# Mutating a nanobody against the helical surface of Skp

The surface covered by this nanobody was built from helices of Skp, a periplasmic chaperone for outer membrane proteins, here from Prevotellaceae. It offered a hydrophobic patch of phenylalanine and leucine, and a neighbouring stretch where leucines lay among charged and polar side chains.

Target sequence: MKKNFIRAFALLTLVGLTSACNNSAPKMDEEPEAVATTTGEGMRIAYIEIDTLTAQYEFAKEKSLELEKKGTNARNTIQAKTAQLDKNAQAFQQKLQSNGFTSREQAEAAQANLQREQQNIVALQQRLENELANEQQKFLQAFQDSLDNFLADYNKDKKYDMIVNKAAVLYADKRFDITTDVVNGMNRRYKKMTASDSTKTK

Starting nanobody: QVQLVESGGGLVQPGGRLRLSCAASGFFFFLMDMQWYRQSPGTERELVAAIKGLLGTTDYGDSVKGRFTISRDNAKTTVYLEMNSLKPEDTATYYCSATLDKQTYWGRGTQVTVSS

Predicted structure:
């Protein structure tokens, strides 16, 4: 019994040595997987493609259209007033050259009216530029606030250590990309807010 | 995030014409203030022309007023510089730039050479 046990132990030792050499070969220890696994386990990183988010986030799309319409309307207003001023200036010049004014006082009053019209157009343009700049700034701030607020809630479950803008990254594997999740989540939140506001106004 | 690619540069004789294009990629192009700058070796970049995003108002450097025209096409996300009556002193690398939310983005530039 003891001699047979010693022979069985010797066979087990030979199998153990063979398995240890095969399983723990230095080539497996040379693989960077342990370093990559340690780095991956120690830090959870995700990225967002902001260009994609701004193109697909419904709030951003709706506000972009609104701002673009306001800009076009402001431009059309200034162009129309400038075109009318040019017509009035041409009429003044023709009347002056044809001695069509009944007095010097009448001509001077007409010229003063043209100068006032020009000043009013310059003032209007400056006011519209300021109003549009303020609306642009409010839009960009509201976009950033919506993203920050969403990510704070989103990350309660996902527990990323860092969420970065892809534009600030030279290289990242696509597995870090959360853009679609963020777009879908922000759009769901936006739709809920819109539905809730409609209910409140009842 | 904004990428800008200039084209249309080249060699032209004095008095000649060129049209530069700047194709923009990125979001909210209609909000971007767009500019053309130029730089000769050993000098600082100088503003050539600017166009505002929303209102579309333009501004020009004194040396190019009346000869150059900036324009934009929001549907094509492209800014143009029409250059007429070119002079040897217009020889430079021309750069497109975009400003959004106080941040400025630059293209790689296109060379314009005005020489006999």
């Amino acid at each position: 019994m003891k001699k047979n046990f010693i022979r069985a132990f010797a066979l087990l030792t030979l199998v153990g040595l063979t398995s240890a050499c095969n399983n723990s070969a230095p080539k497996m220890d040379e693989e960077p997987e342990a370093v990559a696994t340690t780095t991956g386990e120690g830090m959870r990183i995700a990225y967002i493609e902001i260009d994609t988010l701004t193109a697909q986030y419904e709030f951003a799309k709706e506000k972009s259209l609104e701002l673009e319409k306001k800009g076009t309307n402001a431009r059309n207003t200034i162009q129309a007033k400038t075109a009318q001023l040019d017509k009035n200036a041409q009429a003044f010049q023709q009347k002056l050259q044809s001695n069509g004014f009944t007095s010097r006082e009448q001509a001077e009053a007409a010229q003063a009216n043209l100068q006032r019209e020009q000043q009013n157009i310059v003032a209007l343009q400056q006011r519209l530029e300021n109003e549009l700049a303020n609306e642009q700034q409010k839009f960009l701030q509201a976009f950033q606030d919506s993203l920050d607020n969403f990510l704070a809630d989103y990350n309660k479950d996902k527990k990323y250590d860092m969420i970065v803008n892809k534009a600030a990254v030279l290289y990242a594997d696509k597995r870090f990309d959360i853009t679609t999740d963020v777009v879908n989540g922000m759009n769901r939140r936006y739709k809920k807010m819109t539905a809730s506001d409609s209910t409140k106004t009842k | 995030q904004v990428q800008l690619v200039e084209s249309g540069g080249g060699l032209v004789q004095p008095g000649g014409r060129l049209r530069l294009s700047c194709a923009a990629s990125g979001f909210f192009f209609f909000l971007m203030d767009m500019q053309w700058y130029r730089q000769s070796p050993g000098t600082e970049r100088e503003l050539v022309a600017a166009i505002k995003g929303l209102l579309g108002t333009t501004d020009y450097g004194d040396s190019v007023k009346g000869r150059f025209t900036i324009s934009r096409d929001n549907a094509k996300t492209t800014v143009y510089l029409e250059m007429n009556s070119l002079k040897p002193e217009d020889t430079a690398t021309y750069y497109c730039s975009a400003t959004l939310d106080k941040q400025t983005y630059w293209g790689r530039g296109t060379q314009v050479t005005v020489s006999s």

Residues are numbered sequentially along each chain, without an antibody numbering scheme. At the start, the binder's CDR1 loop lay against target residues from Ile50 to Glu68 and from Gln136 to Leu140, while CDR2 met the region around Arg75, Glu129 and Leu132.

All structures and outcomes were computed rather than measured, with each mutation's effect judged from the predicted interface. Every mutant was made from, and compared with, the best design so far, called the baseline.

## Phe27 to His

Phe27, in the binder's CDR1, rested against target Ile50, Asp51 and Thr54. Replacing it with histidine gave a poorer predicted binder, and the baseline stood. The mutant could not be placed reliably on Skp, so its contacts offered no explanation.

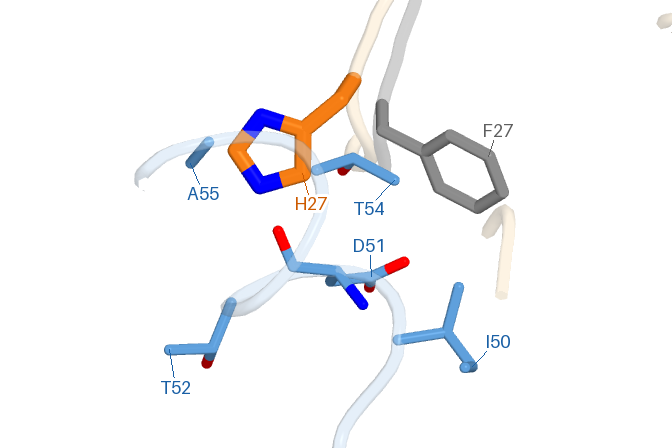
Phe27 to His overlaid on the baseline pose near target Ile50, Asp51 and Thr54, with the old side chain gray, the new one orange and target residues blue. In every panel, a dashed line is a polar contact in that particular model; the discussion ignores those that don't recur across predictions.

## Phe28 to Ser

The neighbouring binder residue, Phe28, touched target Thr54, Ala60, Phe139 and Leu140. Serine here was predicted to be deleterious and was dropped. No dependable pose emerged, but a small polar side chain would probably leave this hydrophobic patch uncovered.

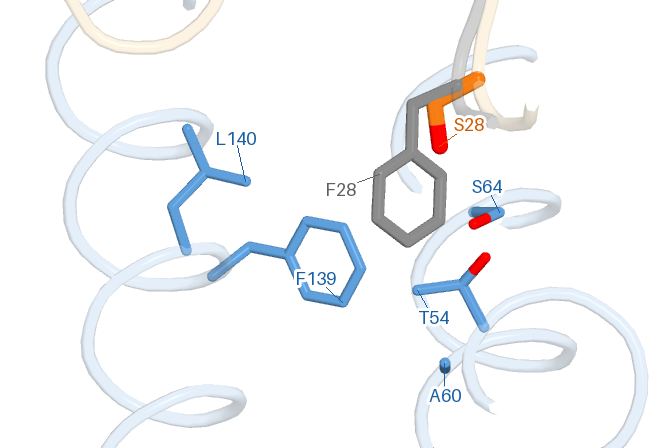
Phe28 to Ser overlaid on the baseline pose, with target Thr54, Ala60, Phe139 and Leu140.

## Gly53 to Pro

In CDR2, Gly53 only grazed target Arg75. The proline mutant was a far better predicted binder and became the baseline.

Pro53 merely brushed target Gln136, and binder Leu55 lost a backbone hydrogen bond to Arg75, so direct contacts did not explain the gain. Glycine allows many backbone conformations and proline few, so the mutation may have held the loop in a shape suited to Skp.

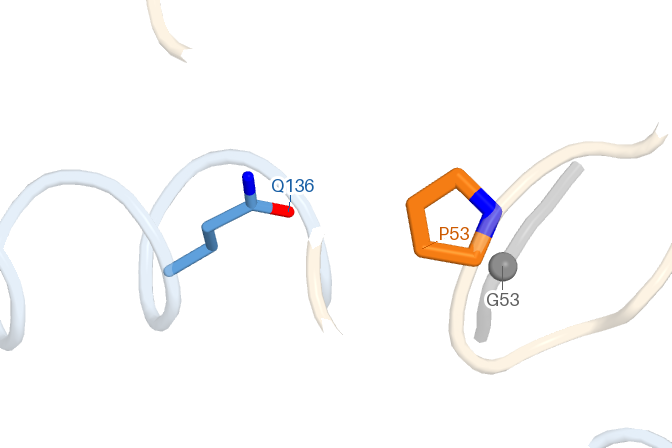
Gly53 to Pro, with target Gln136.

## Leu55 to Asp

Binder Leu55, also in CDR2, lay against target Ala74, Arg75 and Glu129. Aspartate was predicted to be strongly deleterious, so leucine stayed. The mutant's placement was uncertain. Although Arg75 might seem a natural partner for an acid, the mutation removed nonpolar surface and probably brought a negative charge near Glu129.

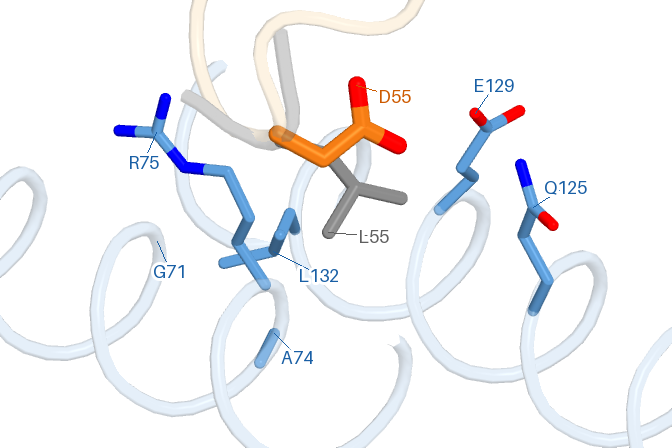
Leu55 to Asp overlaid on the baseline pose, with target Ala74, Arg75 and Glu129.

## Leu55 to Tyr

Tyrosine next replaced the same leucine beside target Ala74, Arg75 and Glu129. This made a much poorer predicted binder, which was discarded. Without a trustworthy pose the cause remained unclear, though a long, rigid ring may fit badly between these helices.

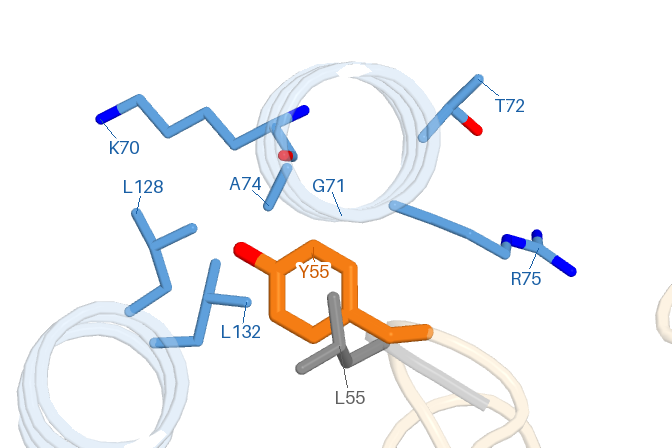
Leu55 to Tyr overlaid on the baseline pose, with target Ala74, Arg75, Leu128 and Leu132.

## Phe30 to Leu, Leu31 to Phe and Asp101 to Pro

Three binder residues changed together. In CDR1, Phe30 had touched target Ser64, Leu67 and Glu68, while Leu31 met Gln136, Phe139 and Leu140, with a backbone hydrogen bond to Gln136. In CDR3, Asp101 had skimmed target Gln137 and Leu140. The combination was predicted to be deleterious and was not kept.

Leu30 lost target Leu67, which Phe31 picked up while keeping its backbone bond. Pro101 made no consistent contact, and binder positions 31 and 100 both lost target Leu140. Thinner hydrophobic coverage may have mattered, but no single mutation could be blamed.

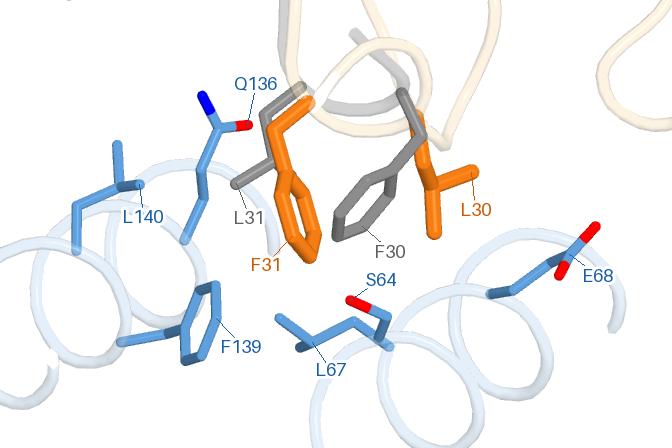
Phe30 to Leu and Leu31 to Phe, with target Ser64, Leu67, Glu68, Gln136, Phe139 and Leu140.

## Gly56 to Phe

Gly56 in CDR2 had no lasting contact with Skp. Phenylalanine was predicted to be beneficial and joined Pro53 in the baseline.

The new ring lay against target Arg75, and binder Leu55 gained target Leu132, although binder Leu100 lost Leu140. Aromatic rings pair well with arginine's flat, positively charged end, which plausibly contributed here.

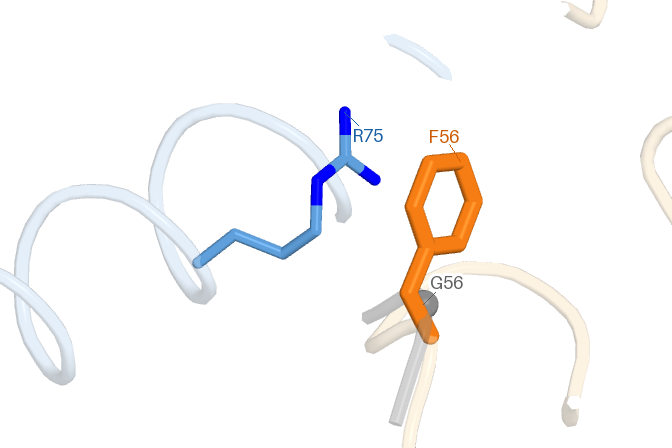
Gly56 to Phe, with target Arg75.

## Leu55 to Met

Binder Leu55 now touched target Ala74, Arg75, Glu129 and Leu132. Exchanging it for methionine was predicted to be neutral, and the baseline kept leucine. Met55 traded Arg75 for Leu128 and retained the other three partners, suggesting that a flexible hydrophobic chain of similar size could do the same job.

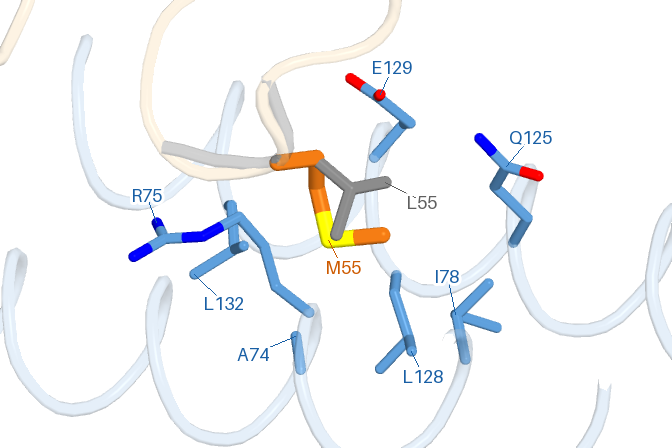
Leu55 to Met, with target Ala74, Arg75, Leu128, Glu129 and Leu132.

## Phe30 to Leu

This time leucine alone replaced binder Phe30, whose ring spanned target Ser64, Leu67 and Glu68. The result was a far poorer predicted binder, and it was set aside.

Leu30 reached only Ser64, and binder Asn74 lost its hydrogen bond to target Glu68. A flat ring may lie along this helix better than a branched side chain does.

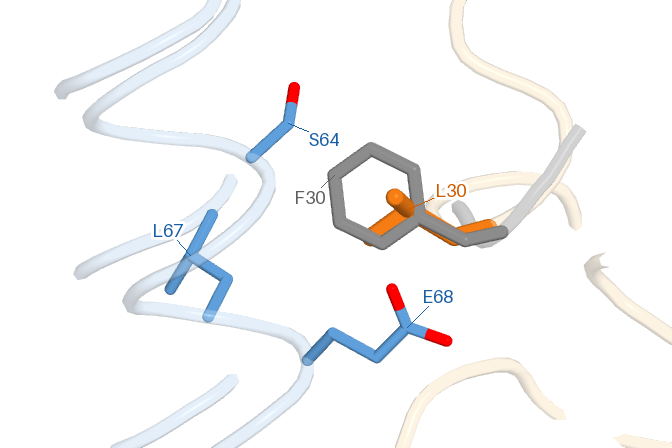
Phe30 to Leu, with target Ser64, Leu67 and Glu68.

## Phe28 to Val

In this baseline, binder Phe28 nestled against target Thr54, Phe139, Leu140 and Phe143. Valine was predicted to be highly deleterious and was not adopted. It made only glancing contact with target Thr54 and Ser64. Being hydrophobic was apparently insufficient without the reach to meet the target's phenylalanines.

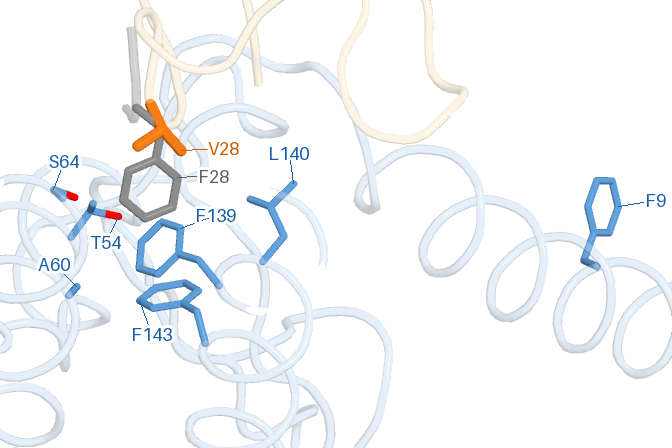
Phe28 to Val, with target Thr54, Ser64, Phe139, Leu140 and Phe143.

## Leu55 to Phe

Phenylalanine took the place of binder Leu55 among target Ala74, Arg75, Glu129 and Leu132. The mutant was a much poorer predicted binder, leaving the baseline unchanged.

The ring added target Ile78, Gln125 and Leu128 but lost Leu132. Hydrogen bonds from binder Thr57 to target Glu129 and from binder Asn74 to target Glu68 also disappeared. Accommodating the ring probably disturbed other parts of the interface, so touching more residues need not mean a better fit.

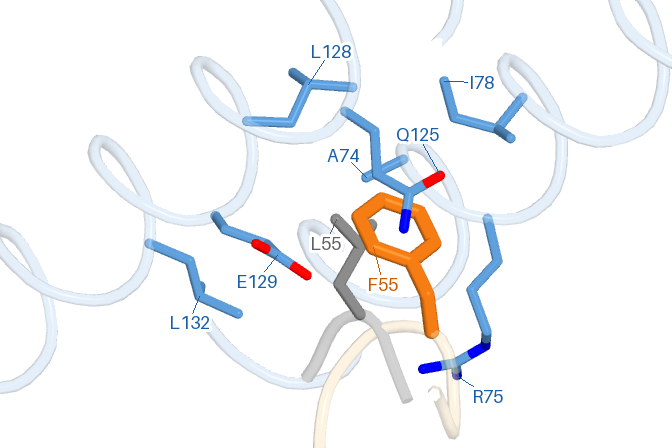
Leu55 to Phe, with target Arg75, Ile78, Gln125, Leu128, Glu129 and Leu132.

## Phe27 to His, Phe30 to His and Asp101 to Ser

Before these mutations, binder Phe27 touched target Ile50, Asp51 and Thr54, binder Phe30 covered Ser64, Leu67 and Glu68, and binder Asp101 grazed target Asn4. Together the changes produced a better predicted binder, and all three were carried forward.

His27 kept the old ring's partners and added hydrogen bonds to Asp51, including one through the backbone. His30 lost Leu67 but stayed against Ser64 and Glu68, hydrogen bonding to the serine. Ser101 lightly touched Leu140, while binder Lys52 and Leu100 gained target Glu129 and Leu140, respectively. Histidine's polar ring may suit these partly polar sites, although this mutant could not apportion the credit.

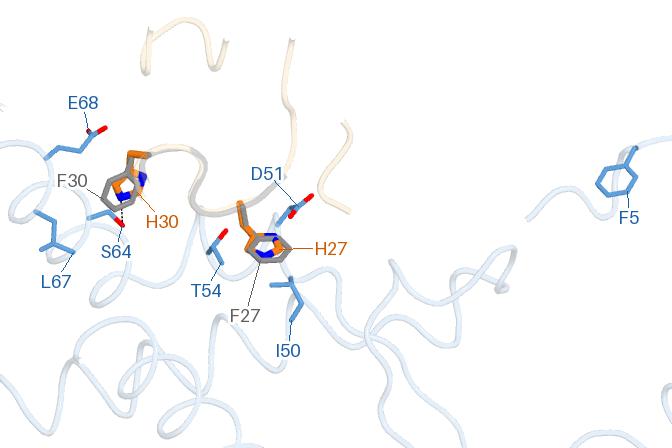
Phe27 to His and Phe30 to His, with target Ile50, Asp51, Thr54, Ser64 and Glu68.

## Phe28 to Met

Binder Phe28 now contacted target Thr54, Ala60, Phe139, Leu140 and Phe143. Methionine was predicted to be deleterious, so the ring remained.

Met28 held only Thr54 and Phe139. Nearby, binder His27 exchanged target Ile50 and Thr54 for Ala55, and binder Leu31 lost Leu140. The broad phenyl ring seemed both to fill the patch and to position its CDR1 neighbours.

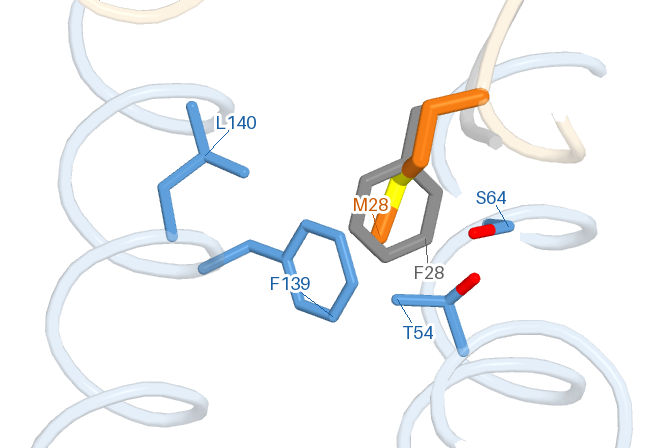
Phe28 to Met, with the baseline binder overlaid on the mutant's pose near target Thr54, Phe139 and Leu140.

## Leu54 to Val

Leu54 in CDR2 bridged target Leu67 and Leu132 and made a backbone hydrogen bond to Arg75. Shortening it to valine gave a far poorer predicted binder, which was not retained.

Val54 kept Leu132 and the backbone bond but no longer reached Leu67. The pose shifted, and binder His27 lost packing and a hydrogen bond with target Asp51. Leucine's extra length may therefore have helped seat the whole nanobody.

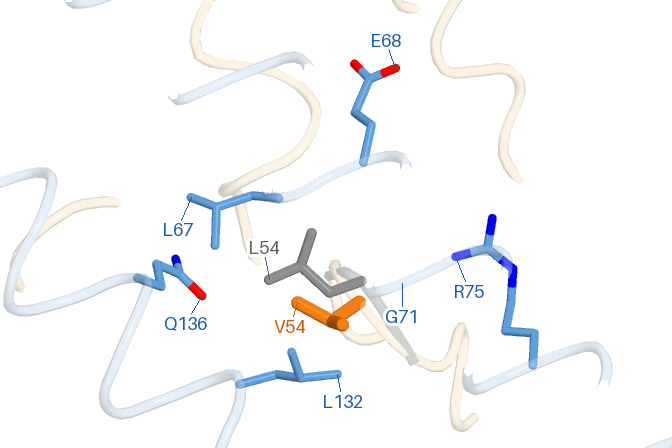
Leu54 to Val, with target Leu67, Arg75 and Leu132.

## His27 to Phe

Binder His27, which touched target Ile50, Asp51 and Thr54 and hydrogen bonded to Asp51, was returned to phenylalanine. The reversal was predicted to be neutral, and histidine stayed.

Phe27 met the same residues without the hydrogen bonds, and binder Leu31 lost target Leu140. Those bonds apparently added little, so the earlier gain more likely involved His30, Ser101 or both. Since His27 had been unfavorable in the starting design, its effect seemed to depend on the surrounding sequence.

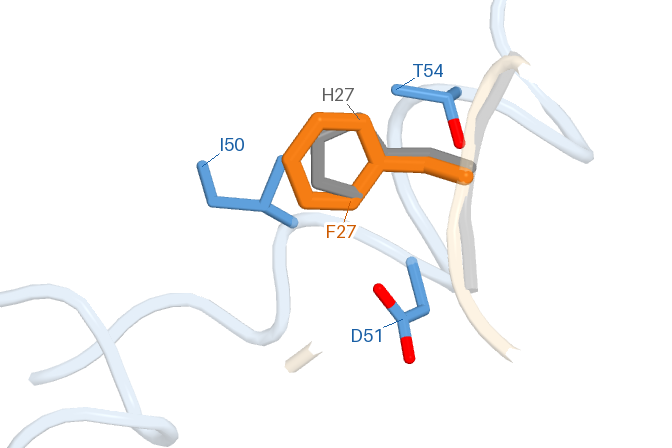
His27 to Phe, with target Ile50, Asp51 and Thr54.

## The resulting design

The best design carried Phe27 to His, Phe30 to His, Gly53 to Pro, Gly56 to Phe and Asp101 to Ser. It was a far better predicted binder than the starting nanobody, with a confidently modelled interface.

Final sequence: QVQLVESGGGLVQPGGRLRLSCAASGHFFHLMDMQWYRQSPGTERELVAAIKPLLFTTDYGDSVKGRFTISRDNAKTTVYLEMNSLKPEDTATYYCSATLSKQTYWGRGTQVTVSS

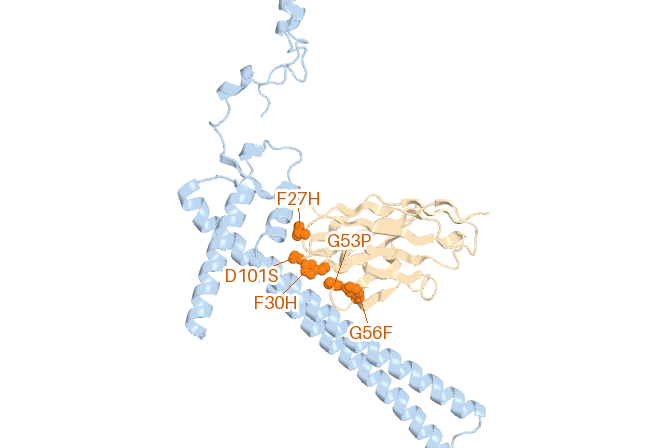
The whole final complex, with Skp pale blue, the binder pale orange and side chains that differ from the start as orange spheres.

## What this target wants from a binder

In CDR1, the predictions favored phenylalanine at position 28, against target Phe139, Leu140 and Phe143, over serine, valine or methionine. Binder Leu31 helped cover the same patch. Position 30 did better with a ring beside target Ser64 and Glu68 than with leucine, while position 27 accepted either histidine or phenylalanine in the final background.

In CDR2, they favored proline at 53, leucine at 54 to span target Leu67 and Leu132, and phenylalanine at 56 against target Arg75. Position 55 suited a medium-sized, nonaromatic hydrophobic side chain, either leucine or methionine. The predictions argued against aspartate or an aromatic ring at 55 and against shortening the anchors at 28 and 54. Across both loops, they favored side chains matched in shape and reach to each site over hydrophobicity alone.